Q: The target is a UPF0033 domain-containing protein from Aquificota: MGRVIRLDVRDMEPPQPLVEISRRLGELEEGDRLEVLGSRPFVNLIPRLEELGFKYSIEEVEEGYLLTVER

The starting nanobody is: QVQLVESGGGLVQTGGSLRLSCAASGRTDGIILVGWFRQAPGKEREFVSSINLEDDEPFYANSVKGRFTISRDNAKNTVYLQMNSLKAEDTAVYYCAALEIVLDDEDEDELGLYWGQGTQVTVSS

Predicted structure:
Amino acid sequence: MGRVIRLDVRDMEPPQPLVEISRRLGELEEGDRLEVLGSRPFVNLIPRLEELGFKYSIEEVEEGYLLTVER
Amino acid sequence: QVQLVESGGGLVQTGGSLRLSCAASGRTDGIILVGWFRQAPGKEREFVSSINLEDDEPFYANSVKGRFTISRDNAKNTVYLQMNSLKAEDTAVYYCAALEIVLDDEDEDELGLYWGQGTQVTVSS
């Protein structure tokens, strides 16, 4: 079983959410899971996740949007 | 725009070593992550290694841990992949990739993703 990395970017000023998500993407190893809670639905990130071969899902939750990424 | 040029590939025997280079040019100040990926014939491209440019923290796929080392020379805008104890299954085209934060005054910042042309690594017995 891999790690679960949790990141809350709701209170960050741009571009910091994208910076932090990108750092965690670079740290994500096989079996790890990244969970990101944000204020927006991450639409600009999706093409990059697909091009890099990540699996992902985005869910609207009570406190915003939850992005889940696996390698 | 960012351009990436890989070099250092070649033919090597099992157990041998190669050092790949990824030289970045153009507008490089927004790059936050550089990684290596590889693709063998008939297989999907797979992650090999990455380095976070803010703190030089390296990460590795399980299949290469202990054998490969990623590093960089900030003065030359170059990232290296030292590949030791090479095996037949390491045979692939190796690609360098760079992830850039692109600032946009209008709405949302974006991620830019750039790839090199690839360099062939062939490991023979």
């Amino acid at each position: 079983m891999g790690r679960v990395i949790r990141l809350d970017v709701r209170d960050m000023e741009p571009p910091q959410p994208l910076v932090e998500i990108s750092r965690r993407l670079g740290e994500l190893e096989e079996g790890d899971r990244l969970e990101v809670l944000g204020s927006r639905p991450f639409v600009n990130l999706i093409p990059r996740l697909e091009e890099l071969g990540f699996k992902y899902s985005i869910e609207e939750v009570e406190e915003g949007y939850l992005l889940t990424v696996e390698r | 725009q960012v351009q990436l040029v890989e070099s250092g590939g070649g033919l090597v025997q099992t157990g041998g070593s190669l050092r790949l280079s990824c030289a970045a040019s153009g507008r490089t100040d927004g790059i936050i992550l550089v990684g290596w990926f590889r693709q063998a014939p008939g297989k999907e491209r797979e992650f090999v290694s990455s380095i976070n440019l803010e703190d030089d923290e390296p990460f590795y796929a399980n299949s290469v841990k202990g054998r490969f080392t990623i590093s960089r020379d900030n003065a030359k805008n170059t990232v290296y992949l030292q590949m030791n104890s090479l095996k037949a299954e390491d045979t692939a085209v190796y690609y360098c990739a760079a992830l850039e934060i692109v600032l946009d005054d209008e709405d949302e910042d974006e991620l830019g993703l750039y790839w090199g042309q690839g360099t062939q690594v062939t490991v023979s017995s």

How does it sit?

A: Every structure and binding outcome here is computed, not measured. Numbering is sequential along each chain; mutations are the binder's, and their contact partners the target's. CDR1 and CDR2 meet the target helix bearing S22, R23 and E27. CDR3 covers target P15, L18 and V19 and, with the framework, the helical patch of R48, E51 and L52.

Q: L99 rests against S22, and E108 forms a salt bridge with R40. What's the predicted binding outcome of L99Q with E108D?

A: A large reduction, with no reliable pose. A polar side chain at 99 or a shorter acid at 108 could be responsible.

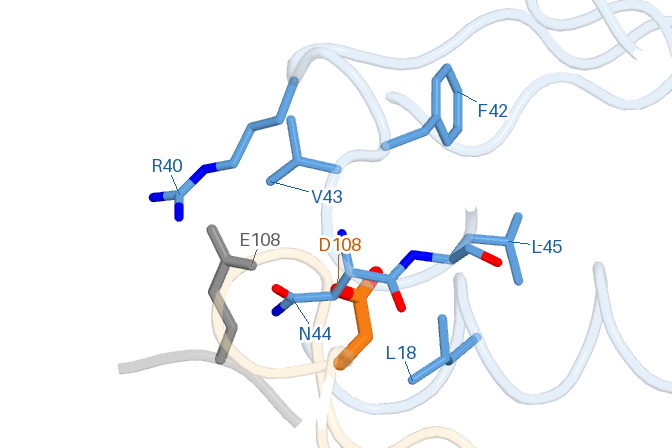
E108D, laid onto the earlier pose, near target R40 and N44, with the old side chain gray, the new orange and target residues blue. These views use one predicted model apiece and draw its polar contacts as dashes; a bond that most other predictions lack is treated as absent in the text.

Q: E54 pairs with R23; E57 has no lasting contact. Are E54D and E57R expected to increase affinity?

A: Yes, an increase is expected, and this becomes the working design. D54 keeps the salt bridge, while R57 adds one to E27, possibly outweighing its closeness to positive R23. Neither mutation is isolated.

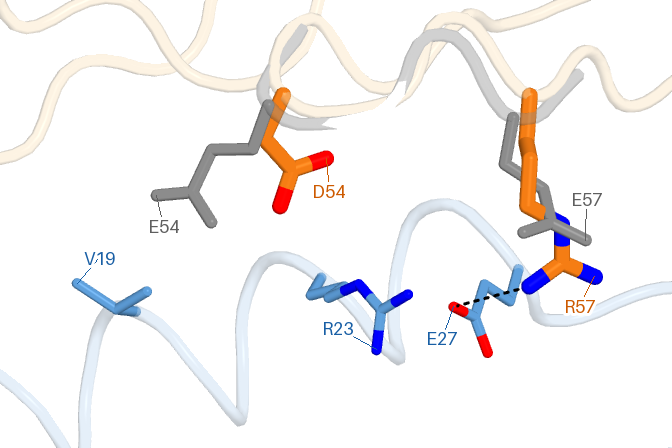
E54D and E57R with target R23 and E27.

Q: N52 grazes R23, G26 and E27; L103 contacts P15. What's the verdict on N52L with L103D?

A: Indifferent: no real change in predicted binding, so neither is kept. Binder L52 settles against R23, while D103 loses P15. Gain and loss may cancel.

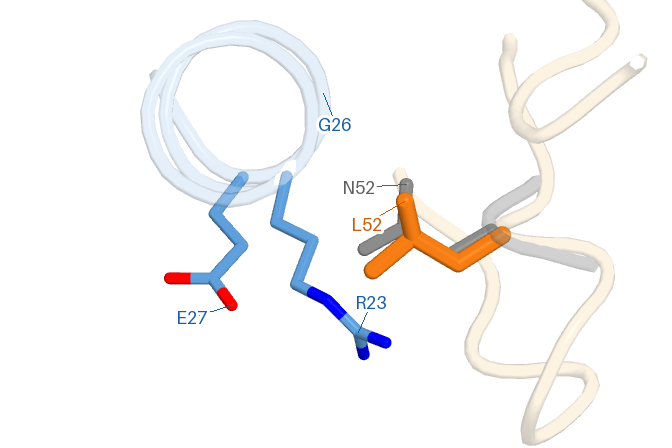
N52L with target R23, G26 and E27.

Q: D29 makes no stable contact, N52 skims R23, R57 pairs with E27, and I101 covers P15, L18 and V19. Is binding preserved with D29F, N52I, R57P and I101V?

A: No, predicted binding is greatly reduced. I52 meets R23 and V101 keeps its partners, but F29 finds none and P57 loses E27. Proline might also distort CDR2.

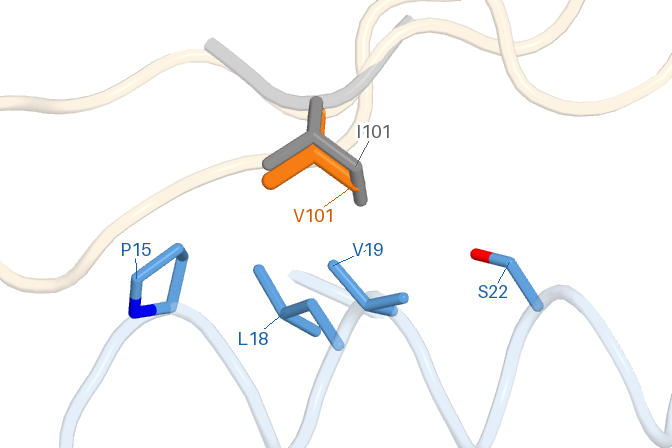
I101V with target P15, L18 and V19.

Q: D109 lies against P15, and G112 brushes R48. Judge D109E with G112K: does binding drop?

A: No, it is predicted to hold steady; neither is adopted. E109 spreads over P14, P15, P17 and L18, and K112 only brushes R48. Neighboring CDR3 residues lose contacts, perhaps offsetting the gain.

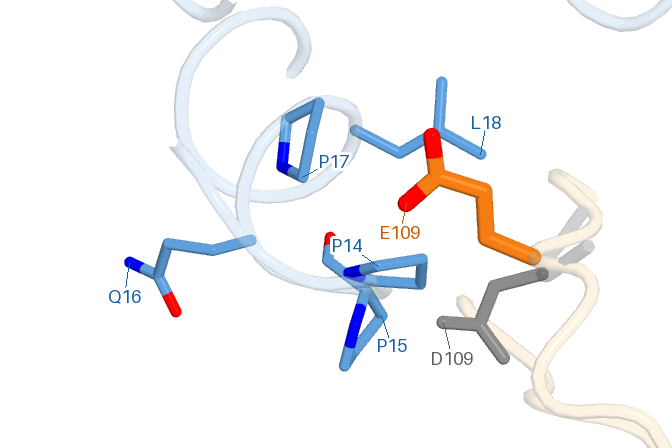
D109E with target P14, P15, P17 and L18.

Q: What does D109P alone do to binding, given that same P15 contact?

A: Nothing notable is predicted, so D109 stays. Proline meets P14 and P15, while binder L103 loses P15. The acid seems dispensable.

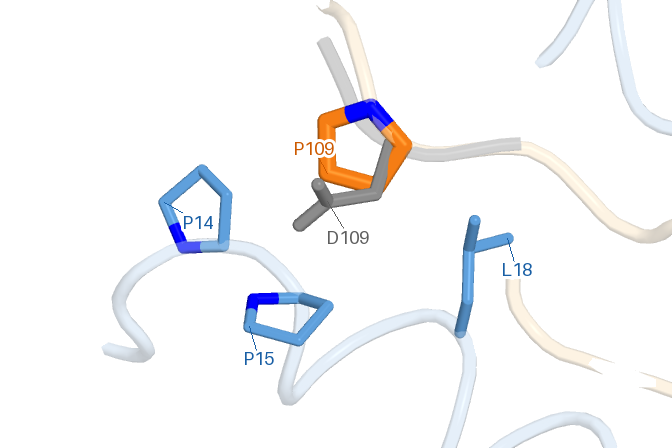
D109P with target P14, P15 and L18.

Q: N52 grazes R23, E108 pairs with R40, G112 brushes R48, and L113 contacts R48, E51 and L52. What's the outcome of N52L, E108Q, G112K and L113V?

A: A predicted improvement, and all four carry forward. Binder L52 leans on R23, Q108 gives up R40, K112 hardly engages, and V113 keeps its partners. Leucine may suit the arginine's hydrocarbon stem, but the credit can't be divided.

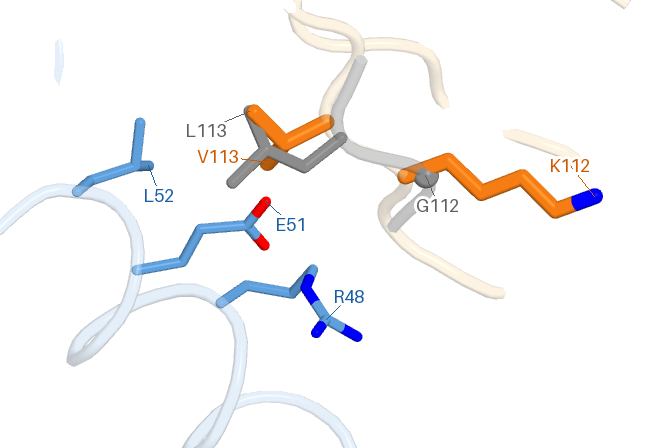
L113V and G112K with target R48, E51 and L52.

Q: L33 sits against G26. Is L33N expected to increase affinity?

A: No; no change is expected, and it is set aside. N33 hydrogen-bonds to the S22 backbone, apparently an even trade for the packing.

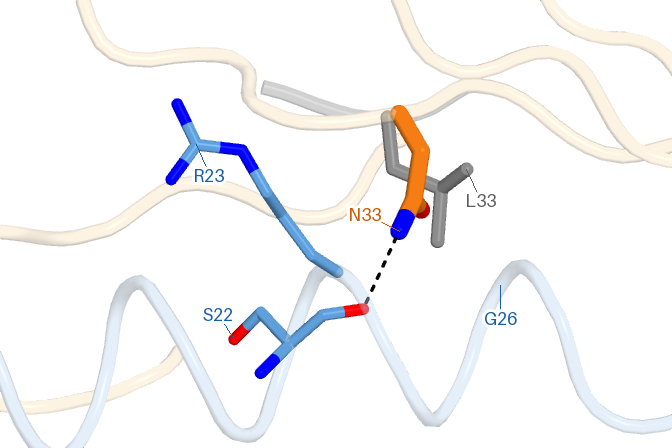
L33N with target S22, R23 and G26.

Q: I31 has no persistent partner, R57 pairs with E27, I101 covers P15, L18 and V19, and V113 contacts R48, E51 and L52. What's the verdict on I31G, R57P, I101V and V113L?

A: Unfavorable: much weaker predicted binding, with no dependable pose. R57P and I101V both recur from an earlier poor candidate, but neither is singled out.

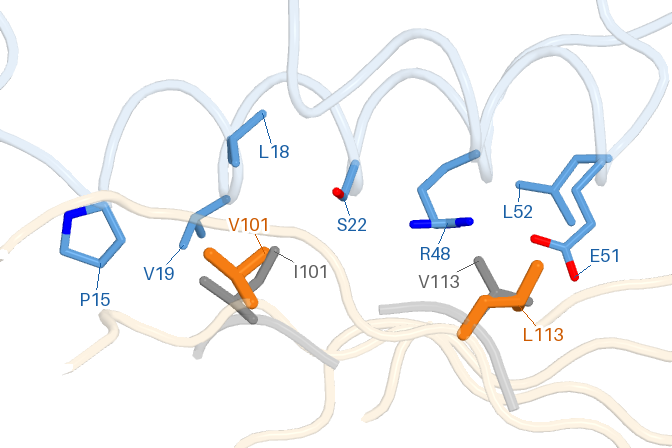
I101V and V113L with target L18, V19, R48, E51 and L52.

Q: Binder L52 leans on R23, and L111 on R48. Is binding preserved with L52D and L111T?

A: No, it is predicted to fall sharply, although D52 forms a salt bridge with R23 and T111 touches L18 and R48. Losing hydrophobic surface at either position may cost more than the charge pair repays.

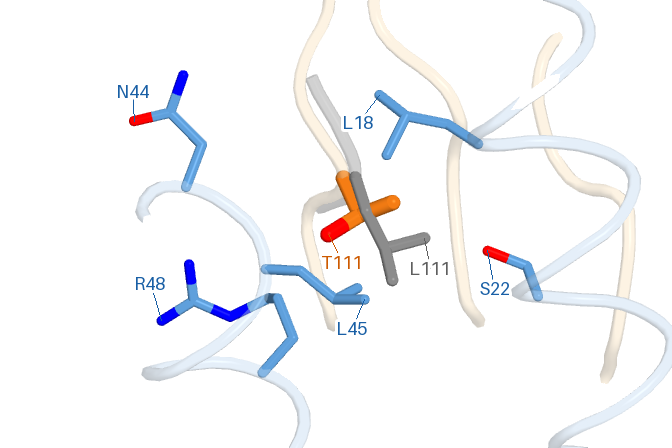
L111T with target L18 and R48.

Q: I101 still covers P15, L18 and V19. Judge I101V alone: does binding drop?

A: No, it climbs in the prediction, giving a new working design. V101 releases P15, while binder I32 gains V19 and R23. The smaller side chain may let the helix sit closer to CDR1. Suspicion for the earlier losses shifts toward R57P.

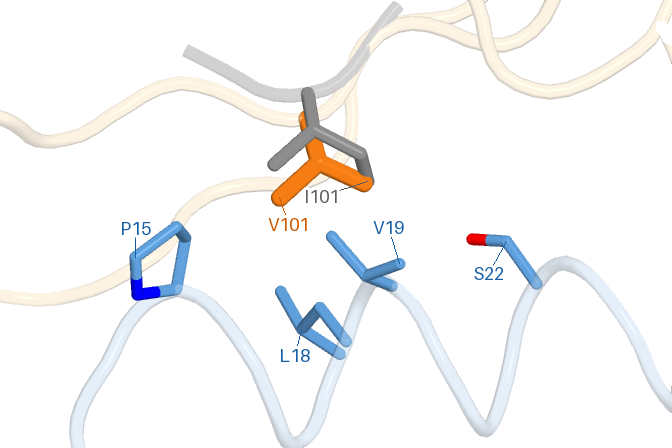
I101V with target P15, L18 and V19.

Q: L33 skims S22 and G26, binder L52 contacts R23 and E27, D54 pairs with R23, and D109 covers P14, P15 and L18. What do L33V, L52Y, D54W and D109G do?

A: They greatly weaken predicted binding. V33 meets G26 and Y52 hydrogen-bonds to the R23 backbone, but W54 and G109 scarcely reach the target. The lost salt bridge and loop packing are plausible causes.

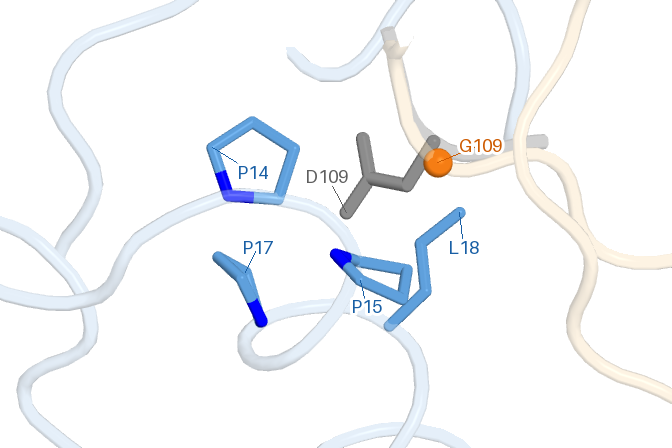
D109G with target P14, P15 and L18.

Q: Q108 grazes R40; D109 covers P14, P15 and L18. What's the outcome of Q108E with D109P?

A: No meaningful predicted shift, so neither is kept. E108 regains the R40 salt bridge while P109 loses L18; either they cancel or both matter little.

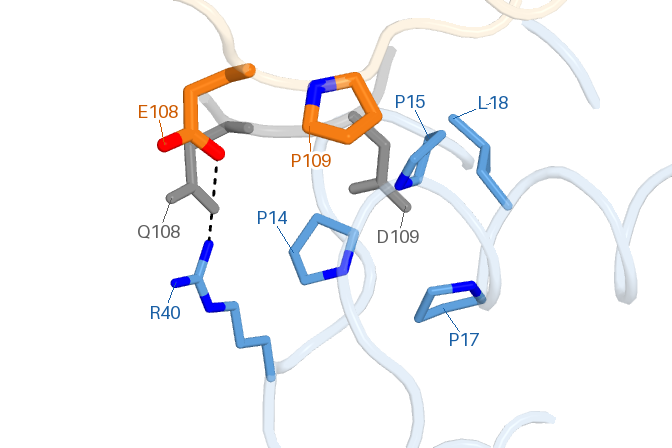
D109P and Q108E with target P14, P15, L18 and R40.

Q: L33 skims S22 and G26; D56 has no regular contact. Are L33N and D56G expected to increase affinity?

A: Yes, an increase is expected, and both join the working design. N33 again bonds to the S22 backbone, while G56 has no partner. L33N was neutral before, so the contacts don't explain the gain; glycine might ease the CDR2 turn.

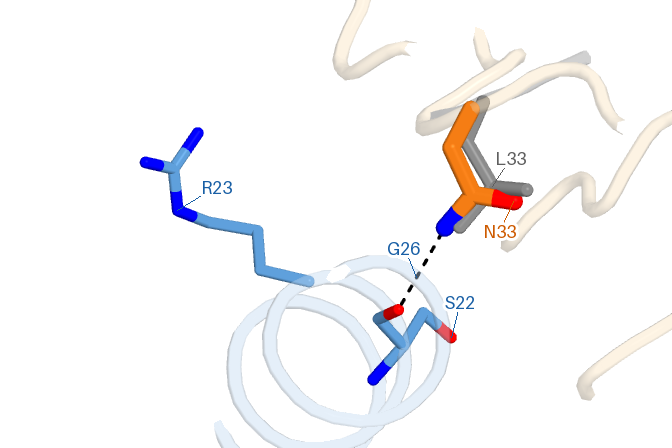
L33N with target S22, R23 and G26.

Q: F59 contacts E27 and E29, D109 covers P14, P15 and L18, L111 meets R48, and V113 touches R48, E51 and L52. What's the verdict on F59Y, D109S, L111I and V113I?

A: Indifferent: predicted binding is unchanged, and none is retained. Y59 and I113 keep their partners, S109 holds only P15, and I111 adds L18. Binder R57 loses its salt bridge. Similar side chains may preserve enough packing.

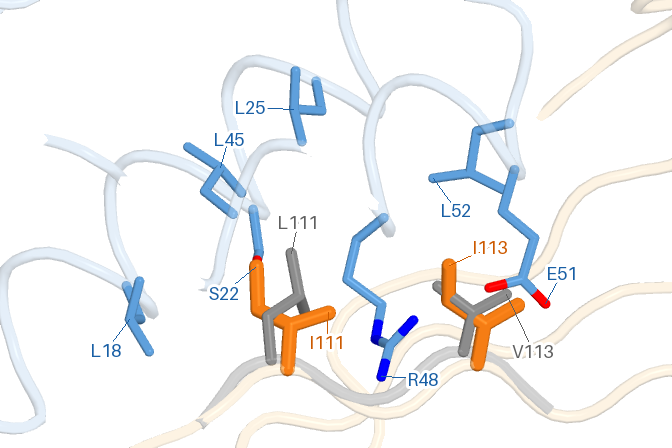
L111I and V113I with target L18, R48, E51 and L52.

Q: G30 and Q108 lack steady partners, I32 covers V19, S22 and R23, and V113 touches R48, E51 and L52. Is binding preserved with G30S, I32F, Q108E and V113L?

A: No, predicted binding is reduced. S30 stays free and E108 hydrogen-bonds to N44, but F32 loses S22, L113 loses R48, and binder W115 loses E51. Added bulk may disturb the fit.

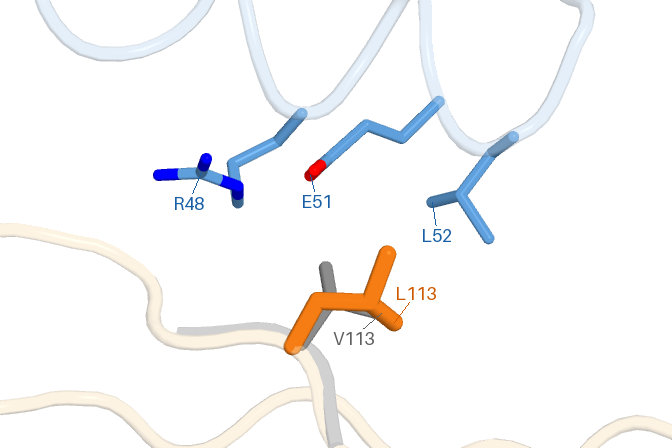
V113L with target R48, E51 and L52.

Q: Which design is best overall?

A: The one carrying L33N, N52L, E54D, D56G, E57R, I101V, E108Q, G112K and L113V, predicted to bind far better than the start, with a confidently modelled interface: QVQLVESGGGLVQTGGSLRLSCAASGRTDGIINVGWFRQAPGKEREFVSSILLDDGRPFYANSVKGRFTISRDNAKNTVYLQMNSLKAEDTAVYYCAALEVVLDDEDQDELKVYWGQGTQVTVSS

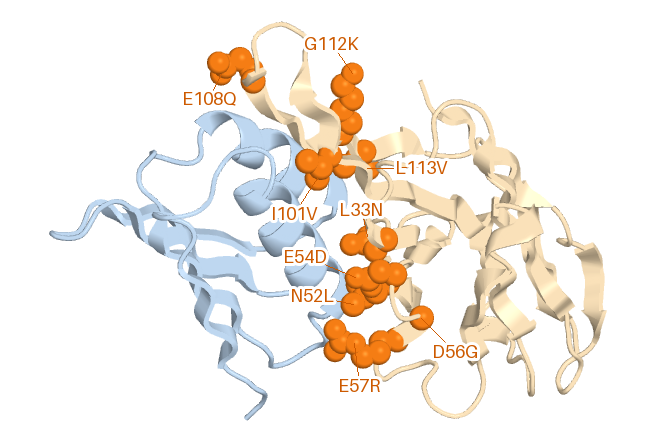
The final complex, target pale blue and binder pale orange, with mutated side chains as orange spheres.

Q: What does this target want from a binder?

A: The predictions favor compact hydrophobic side chains against its helices: binder I32 and V101 at V19, leucine at 52 along R23, and L111 and V113 at R48. Valine at 101 is the only gain shown in isolation. Binder F37, L99 and W115 cover target L52.

Polar groups complete the interface: binder D54 and D55 pair with R23, R57 with E27, and K65 with E29, while N33 and S50 bond to the helix backbone. Position 109 tolerates several side chains, and the R40 salt bridge appears optional.

The predictions discourage proline at 57, losing the acid at 54, polar replacements at 99 or 111, aspartate at 52 and extra bulk at 32, though each warning comes from mutations made in combination.